Student: The target is 3-hydroxyacyl-[acyl-carrier-protein] dehydratase FabZ, from Planctomycetota.

Target sequence: MRRFPSDPGVTGPSGSNHDAALANLPHAHPFRFLDRIDELAPERARGAWIVQGDEDFLRGHFPGRPLVPGVLITEAAAQLAGAAAHHAISIGEGGDEGSQGMLVLSEARFRRPVEPPATIELAVDAIGRFGSIHRFDFEASVDGVAVASGSVGVSLTPADGETPS

Starting minibinder: NYMYFYYYAGDIEFELKNEKGEYINRFIFVYDYDDDDDDADELYEYEYYAARLYAEYLYKLAFNS

This is the structural model for those sequences.
């Protein structure tokens, strides 16, 4: 007697696996790419993304070699940067957390592929604020070895107020 | 509405702009995998495909098409 459903993964449509992969790209999924925040300060943050290896975004056109796409590493860095930017604003106003920042700009160099399972350690450091865009340098590493670095720019949407400009 | 996706020598550049020419999103990725392995071409192909899917997703999200 078996304790689990014997084959729940085959109940879905089988003829459009690529469509399912497209629908599971980072924005459409409720997943955050940030599992842990280790440091949160107005001008810097550190955290980690723990990639198990069974995530839907790893089901791509190369199923024999699951790799973490570089673009998702920049999304993880942007989520961490957004948390730092929100923290800086909240300290000034007494602590209110709004929505996540939106990644608007990124420049990145990817030096090593990341094969799950892996813990991607992320560090962001503020380099300036230009209007509504908060820019951060970022570094990503696995087991102490750099895998990516660059910069991200995130935009924070005001919670209230009129901004017709 | 404008989408620009460019790939050369392992580098990818993407720009997404509204009708006024303002950036909705932009990224520049350089893939510098220092590996003499035969798998290097597959790594670059994988990253190209992933970046292209992400760009197409951003386009759909911005313009509902």
């Amino acid at each position: 007697m078996r304790r689990f459903p014997s084959d729940p993964g085959v109940t879905g449509p089988s003829g459009s696996n690529h469509d399912a992969a497209l629908a599971n790209l980072p924005h459409a999924h409720p997943f955050r790419f940030l599992d842990r925040i280790d440091e949160l300060a107005p001008e810097r943050a550190r955290g980690a993304w723990i990639v198990q290896g069974d995530e839907d975004f790893l089901r791509g056109h190369f199923p024999g070699r699951p790799l973490v796409p570089g673009v998702l590493i920049t999304e993880a860095a942007a989520q961490l940067a957004g948390a730092a930017a929100h923290h800086a604003i909240s300290i000034g106003e007494g602590g209110d957390e709004g929505s996540q920042g939106m990644l608007v700009l990124s420049e990145a160099r990817f030096r090593r592929p990341v094969e799950p399972p892996a813990t991607i350690e992320l560090a962001v450091d503020a380099i300036g604020r230009f209007g509504s865009i908060h820019r951060f340098d970022f570094e990503a590493s696995v087991d102490g070895v750099a895998v990516a670095s660059g910069s991200v720019g995130v935009s924070l949407t005001p919670a209230d107020g009129e901004t017709p400009s | 509405n404008y989408m620009y996706f460019y790939y050369y020598a392992g580098d990818i550049e993407f720009e997404l702009k509204n009708e006024k020419g303002e950036y909705i999103n932009r990224f520049i990725f350089v893939y510098d995998y220092d590996d003499d392995d035969d798998d290097a071409d597959e790594l670059y192909e994988y990253e190209y495909y992933a970046a292209r899917l992400y760009a197409e997703y951003l386009y759909k999200l911005a313009f509902n098409s």

All structures and outcomes here are computed predictions, not lab measurements.

Do Y33R and Y49F make the binder less effective at binding?

Tutor: Yes, far less effective by prediction, so the starting design remains the parent. The binder's loop residue Y33 lies against target F110, R111, R112 and P113, whereas R33 finds no stable partner, and the binder shifts. F49 keeps the contact with target H61. Placing a positive charge beside two target arginines in place of a ring is the likelier cause.

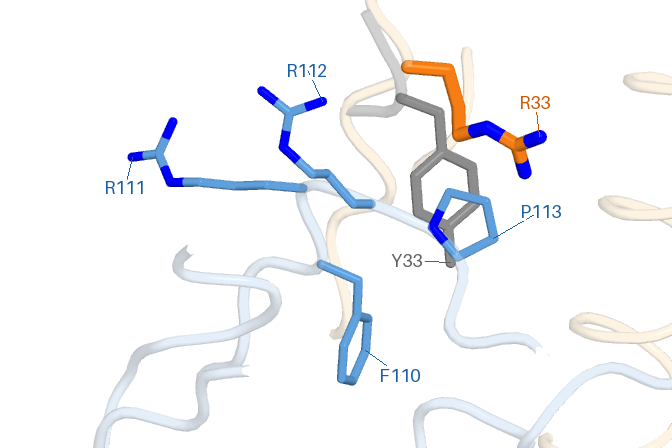
Binder edit Y33R, old side chain gray and new orange, with target F110, R111, R112 and P113 in blue. These views use one predicted model apiece and draw its polar contacts as dashes; the description keeps to bonds found in a majority of the models.

Student: Explain what F27V and L53A do to binding.

Tutor: They impair predicted binding and are dropped. On the binder's third strand, F27 rests on target S106, which valine only grazes. In the binder's helix, A53 loses leucine's contact with target L22. Both edits remove hydrophobic bulk, which may be why the binder shifts.

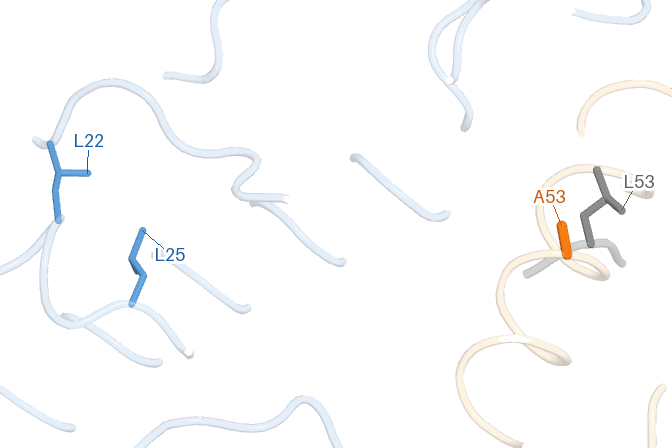
Binder edit L53A with target L22 and L25.

Student: Choose one label for Y46L with E47I: beneficial, detrimental or neutral.

Tutor: Detrimental, and strongly so in the prediction. In the parent's helix, Y46 sits against target F62, L67 and P69, while Y46 and E47 hydrogen-bond to the target backbone at L67 and G70, respectively. Neither new side chain can form such bonds, and the variant cannot be placed reliably.

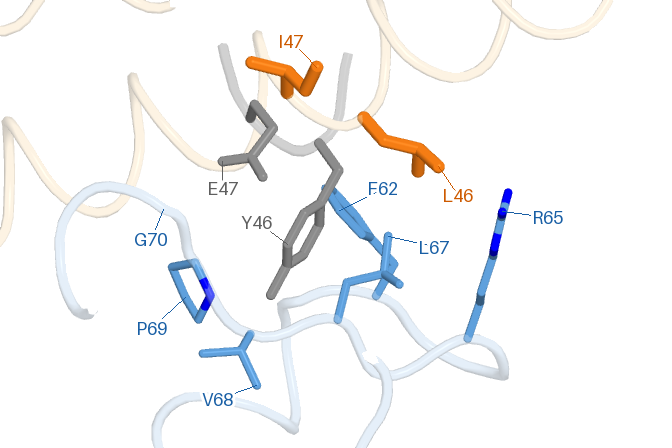
Binder edits Y46L and E47I with target F62, L67, P69 and G70.

Student: Do Y33Q and Y57A weaken the binder?

Tutor: Yes, predicted binding falls sharply. The edits remove the binder's ring beside target F110 to P113, and a helix tyrosine that hydrogen-bonds to the backbone of target H27 and A28. No trustworthy complex emerges, and either loss could be responsible.

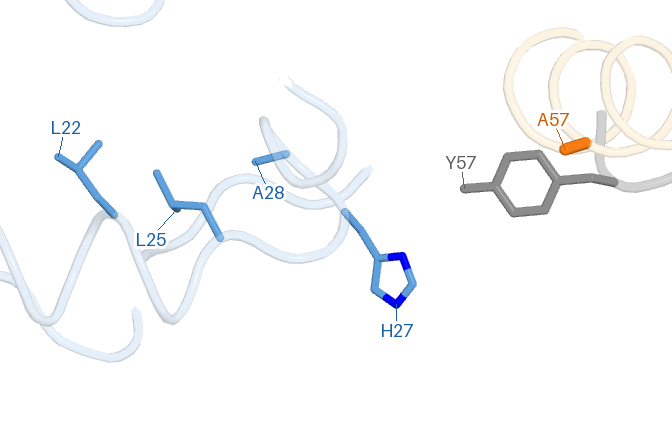
Binder edit Y57A with target L22, L25, H27 and A28.

Student: What do I24V and F27E do to binding?

Tutor: They leave predicted binding about unchanged, so the parent stays. Binder position 24 only skims target V104 either way. E27 touches target L103 and hydrogen-bonds to S106, perhaps offsetting the loss of the ring and of binder R26's salt bridge to target E107.

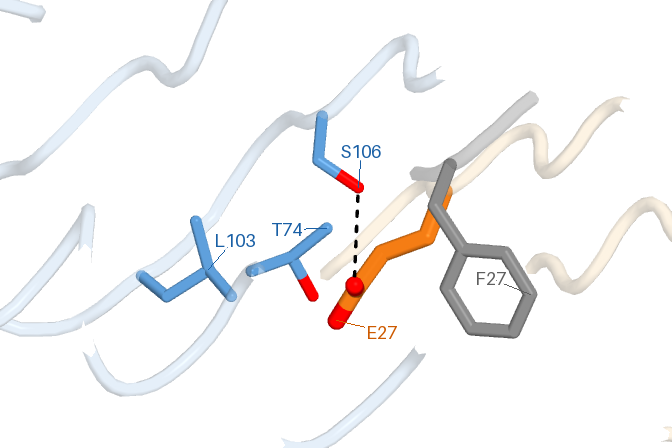
Binder edit F27E with target T74, L103 and S106.

Student: Is R26Q with A50P beneficial, detrimental or neutral?

Tutor: Detrimental, as modelled. Binder Q26 keeps the backbone bonds to target V104 and S106 but loses the salt bridge to E107. P50 still meets target P69, yet binder Y46 loses its contact with P69 and its hydrogen bond to target L67. Proline may distort the helix, though its effect is not isolated.

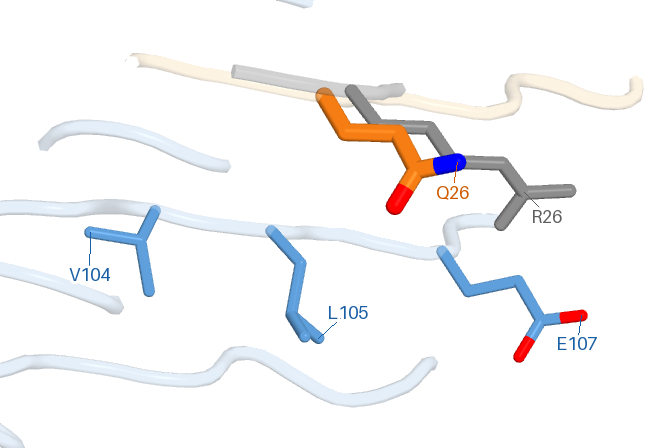
Binder edit R26Q with target V104, L105 and E107.

Student: Do N25A and I28K render the binder less effective?

Tutor: No, it is predicted to be more effective, and this variant becomes the parent. On the binder's strand, A25 stays against target V104 but loses a hydrogen bond to L103. K28 keeps the backbone bonds to target S106 and A108, without isoleucine's contact with E107. Binder F27 gains target L103 and V104, and binder Y54 gains target F31, while other contacts lapse, including the salt bridge to target E107. The binder may seat better, but the contacts give no clear reason.

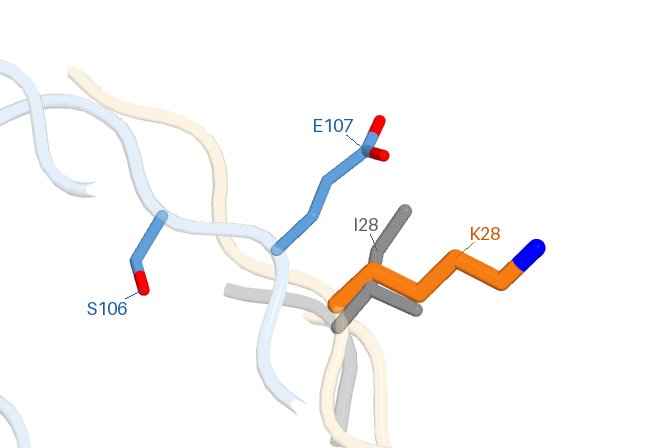
Binder edit I28K with target S106 and E107.

Student: Explain how Y33N and Y54M affect binding.

Tutor: They severely impair predicted binding, leaving no dependable placement. The parent's helix residue Y54 contacts target F31 and V71 and hydrogen-bonds to E75, using a hydroxyl that methionine lacks. Replacing binder Y33 again accompanies a large drop, though again alongside another edit.

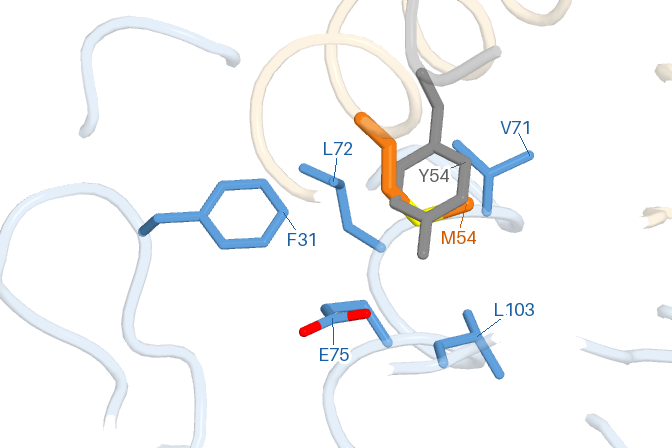
Binder edit Y54M with target F31, V71 and E75.

Student: Which label fits D32W with L61F: beneficial, detrimental or neutral?

Tutor: Detrimental, by a wide computed margin. In the binder's loop, W32 keeps the backbone bond to target F110 and lies against R109 and R111, but cannot replace aspartate's salt bridge to R109. In the helix, F61 loses leucine's contact with target M102. Charge and fit seem to matter more than size here.

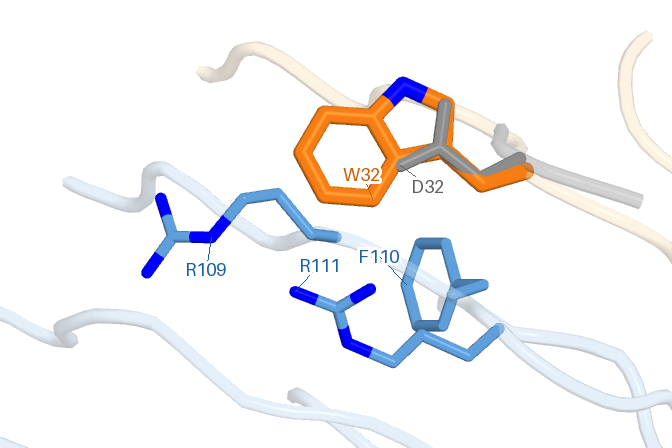
Binder edit D32W with target R109, F110 and R111.

Student: Do A50L and A51E make binding less effective?

Tutor: Yes, much less in the prediction, with no reliable complex. In the parent's helix, A50 sits against target P69 and A51 just reaches target V71. Leucine may crowd the first site, and glutamate may bury a charge at the second.

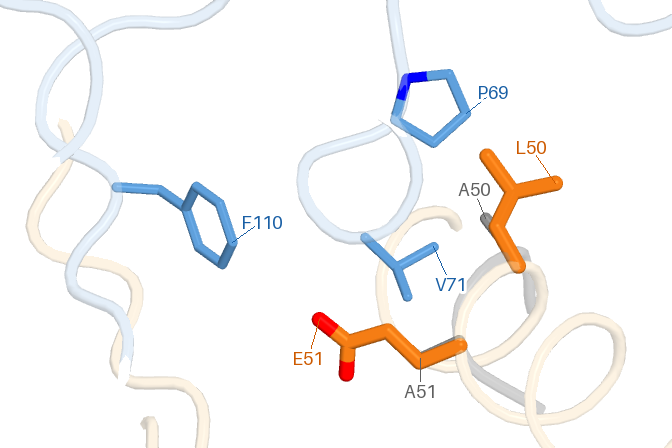
Binder edits A50L and A51E laid onto the parent's pose, with target P69, V71 and F110.

Student: What is the effect of A25I and V30Q?

Tutor: They impair modelled binding. On the binder's strand, I25 adds a contact with target M102, and Q30 adds a hydrogen bond to target R109 while keeping its backbone bonds to A108 and F110. These gains do not explain the decline.

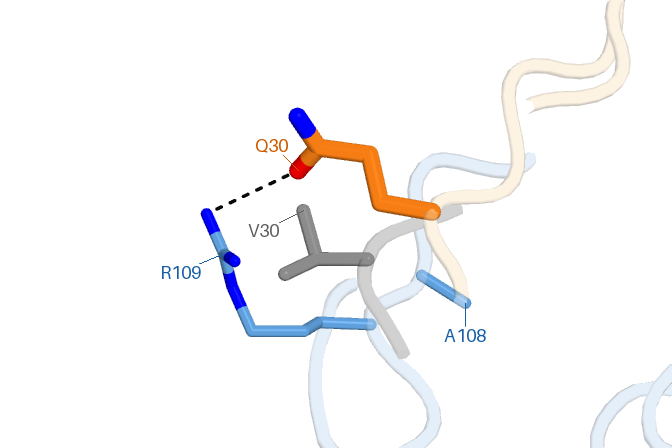
Binder edit V30Q with target A108 and R109.

Student: Label R26K with E47D: beneficial, detrimental or neutral?

Tutor: Detrimental, the prediction says. Binder K26 keeps the backbone bonds to target V104 and S106, and D47 still hydrogen-bonds to target G70. Both charges are preserved too, so the cause is not evident.

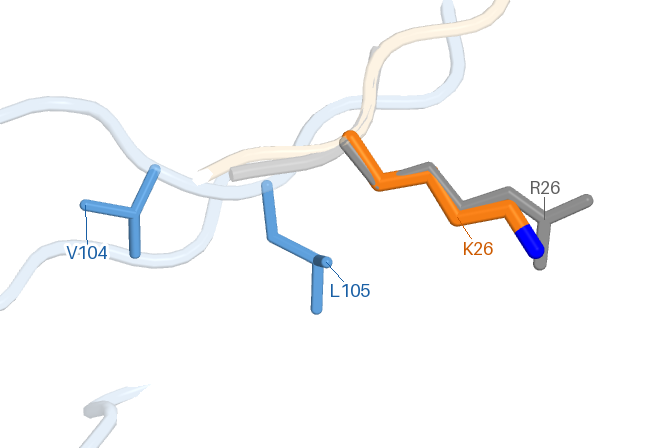
Binder edit R26K, with the parent laid onto the new pose, beside target V104 and L105.

Student: Is the binder less effective with F27T and D39E?

Tutor: Yes, it is expected to bind far less well. Binder T27 hydrogen-bonds to target S106 but gives up the ring's packing across L103, V104 and S106. In the loop, E39 retains the salt bridge to target R65. Lost packing is a plausible cause, since the tolerated E27 still lies against target L103 and S106.

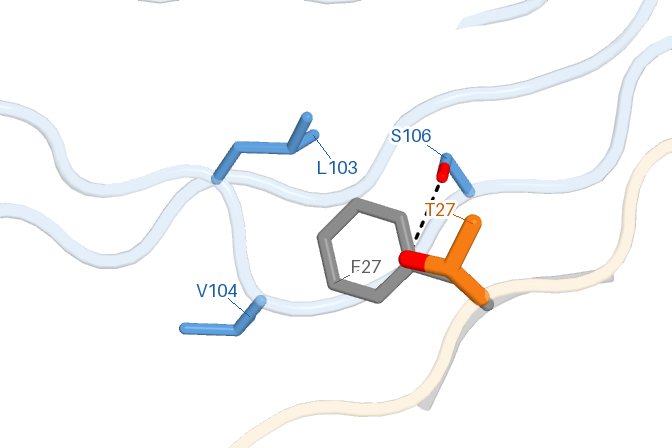
Binder edit F27T with target L103, V104 and S106.

Student: Explain what I24K and A62L do.

Tutor: They enhance predicted binding, and both pass into the new parent. Near the end of the binder's helix, L62 packs against target M102, which alanine hardly reaches. Binder K24, like isoleucine, only brushes target V104, and binder L43 regains target L67. Leucine against the hydrophobic methionine is the likelier source, though neither edit is tested alone.

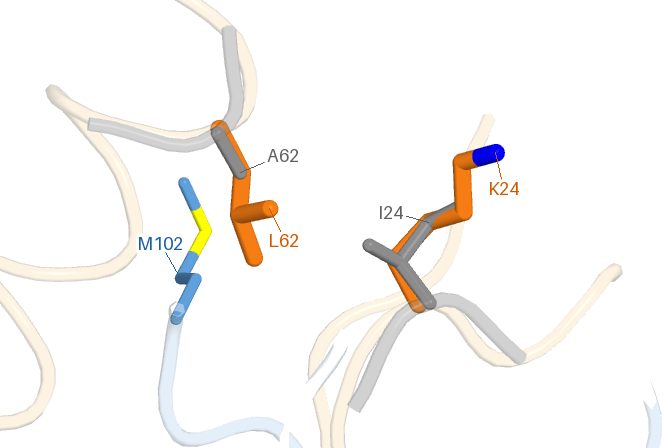
Binder edits A62L and I24K with target M102.

Student: Are Y31F and D32E together beneficial, detrimental or neutral?

Tutor: Neutral by prediction, so they are not kept. Binder F31 meets target F110 as tyrosine does, suggesting the hydroxyl is dispensable. E32 keeps the salt bridge to target R109 and adds one to R111, but packs less against R109.

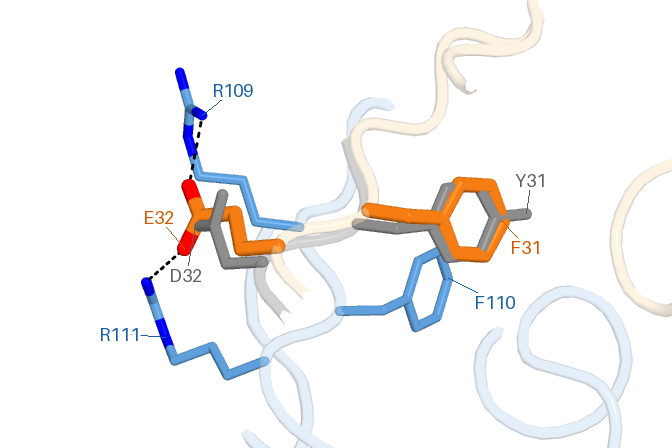
Binder edits D32E and Y31F with target R109, F110 and R111.

Student: Do K28V and Y31G reduce binding?

Tutor: Yes, computed binding drops steeply. Binder V28 preserves the backbone pairing, but G31 nearly loses target F110, and binder D37 and D39 lose their salt bridges to target R65. Since phenylalanine is tolerated at 31, the missing ring or glycine's flexibility may be responsible.

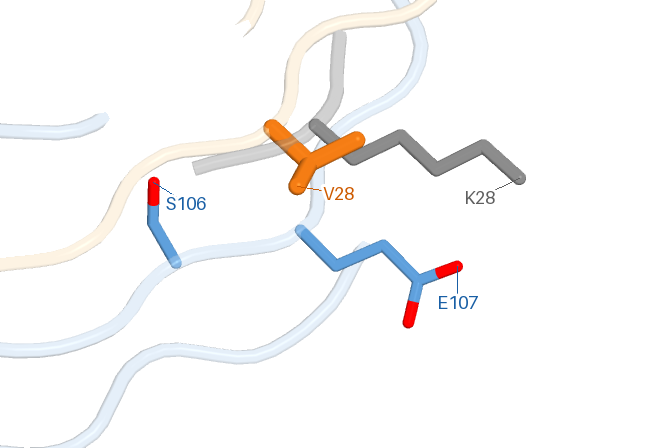
Binder edit K28V with target S106 and E107.

Student: How do E45A and Y46F affect binding?

Tutor: They leave predicted binding much the same, and the parent stands. Binder position 45 has no lasting target contact either way. F46 loses the hydrogen bond to target L67 but still lies against H61, L67 and P69, and adds V68. The ring appears to matter more than its hydroxyl.

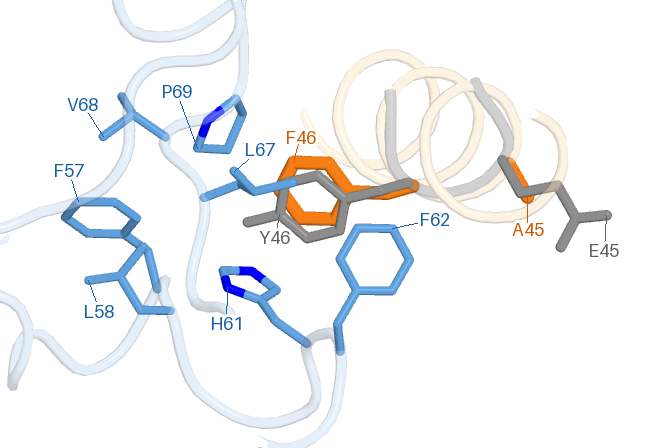
Binder edits Y46F and E45A with target H61, L67, V68 and P69.

Student: Choose a label for E42A with Y49E: beneficial, detrimental or neutral.

Tutor: Detrimental, as predicted. Binder E42 only grazes target F62, alanine makes no stable contact, and position 49 has none before or after. Contacts change elsewhere, including loss of binder D37's salt bridge to target R65, but those at the edited sites do not explain the result.

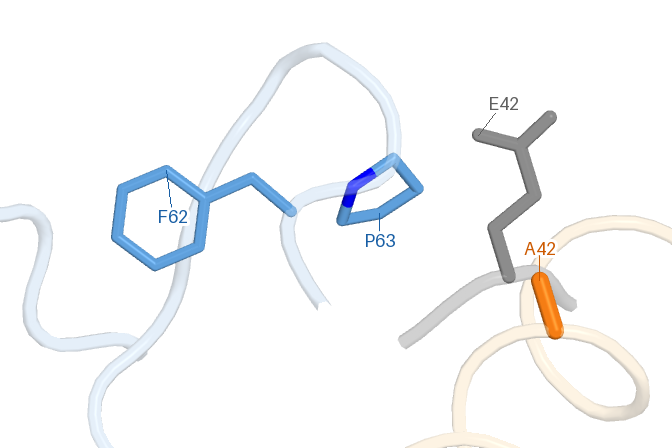
Binder edit E42A with target F62 and P63.

Student: Which design is best overall?

Tutor: The one carrying I24K, N25A, I28K and A62L. It is predicted to bind better than the start, with a confidently modelled interface.

Final sequence: NYMYFYYYAGDIEFELKNEKGEYKARFKFVYDYDDDDDDADELYEYEYYAARLYAEYLYKLLFNS

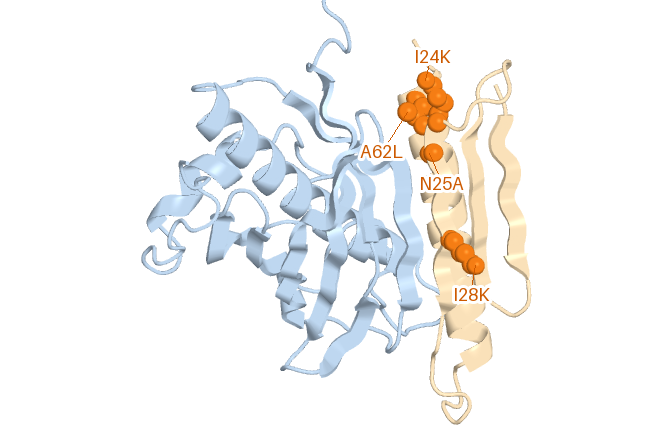
The final complex, target pale blue and binder pale orange, with side chains that differ from the start as orange spheres.

Student: What does this target want from a binder?

Tutor: The predictions favor a strand and loop whose backbone, at binder positions 26, 28, 30 and 32, pairs with target V104, S106, A108 and F110. Side-chain preferences are inferences, since the edits come in pairs. They point to a residue long enough to pack at 27, an aromatic ring at 31, and tyrosine at 33 against target F110 to P113. Binder F29, never varied, contacts target V71, T74, A108 and F110. Acidic residues suit position 32, facing target R109, and positions 37 and 39, facing target R65.

On the binder's helix, the predictions favor an aromatic ring at 46, glutamate at 47, alanines at 50 and 51, tyrosines at 54 and 57, and leucines at 58, 61 and 62 around target M102. They argue against stripping the rings at 31, 33 or 46, putting proline, bulk or charge at 50 and 51, or trading the acid at 32 for size. Extra hydrogen bonds or salt bridges alone do not ensure better predicted binding.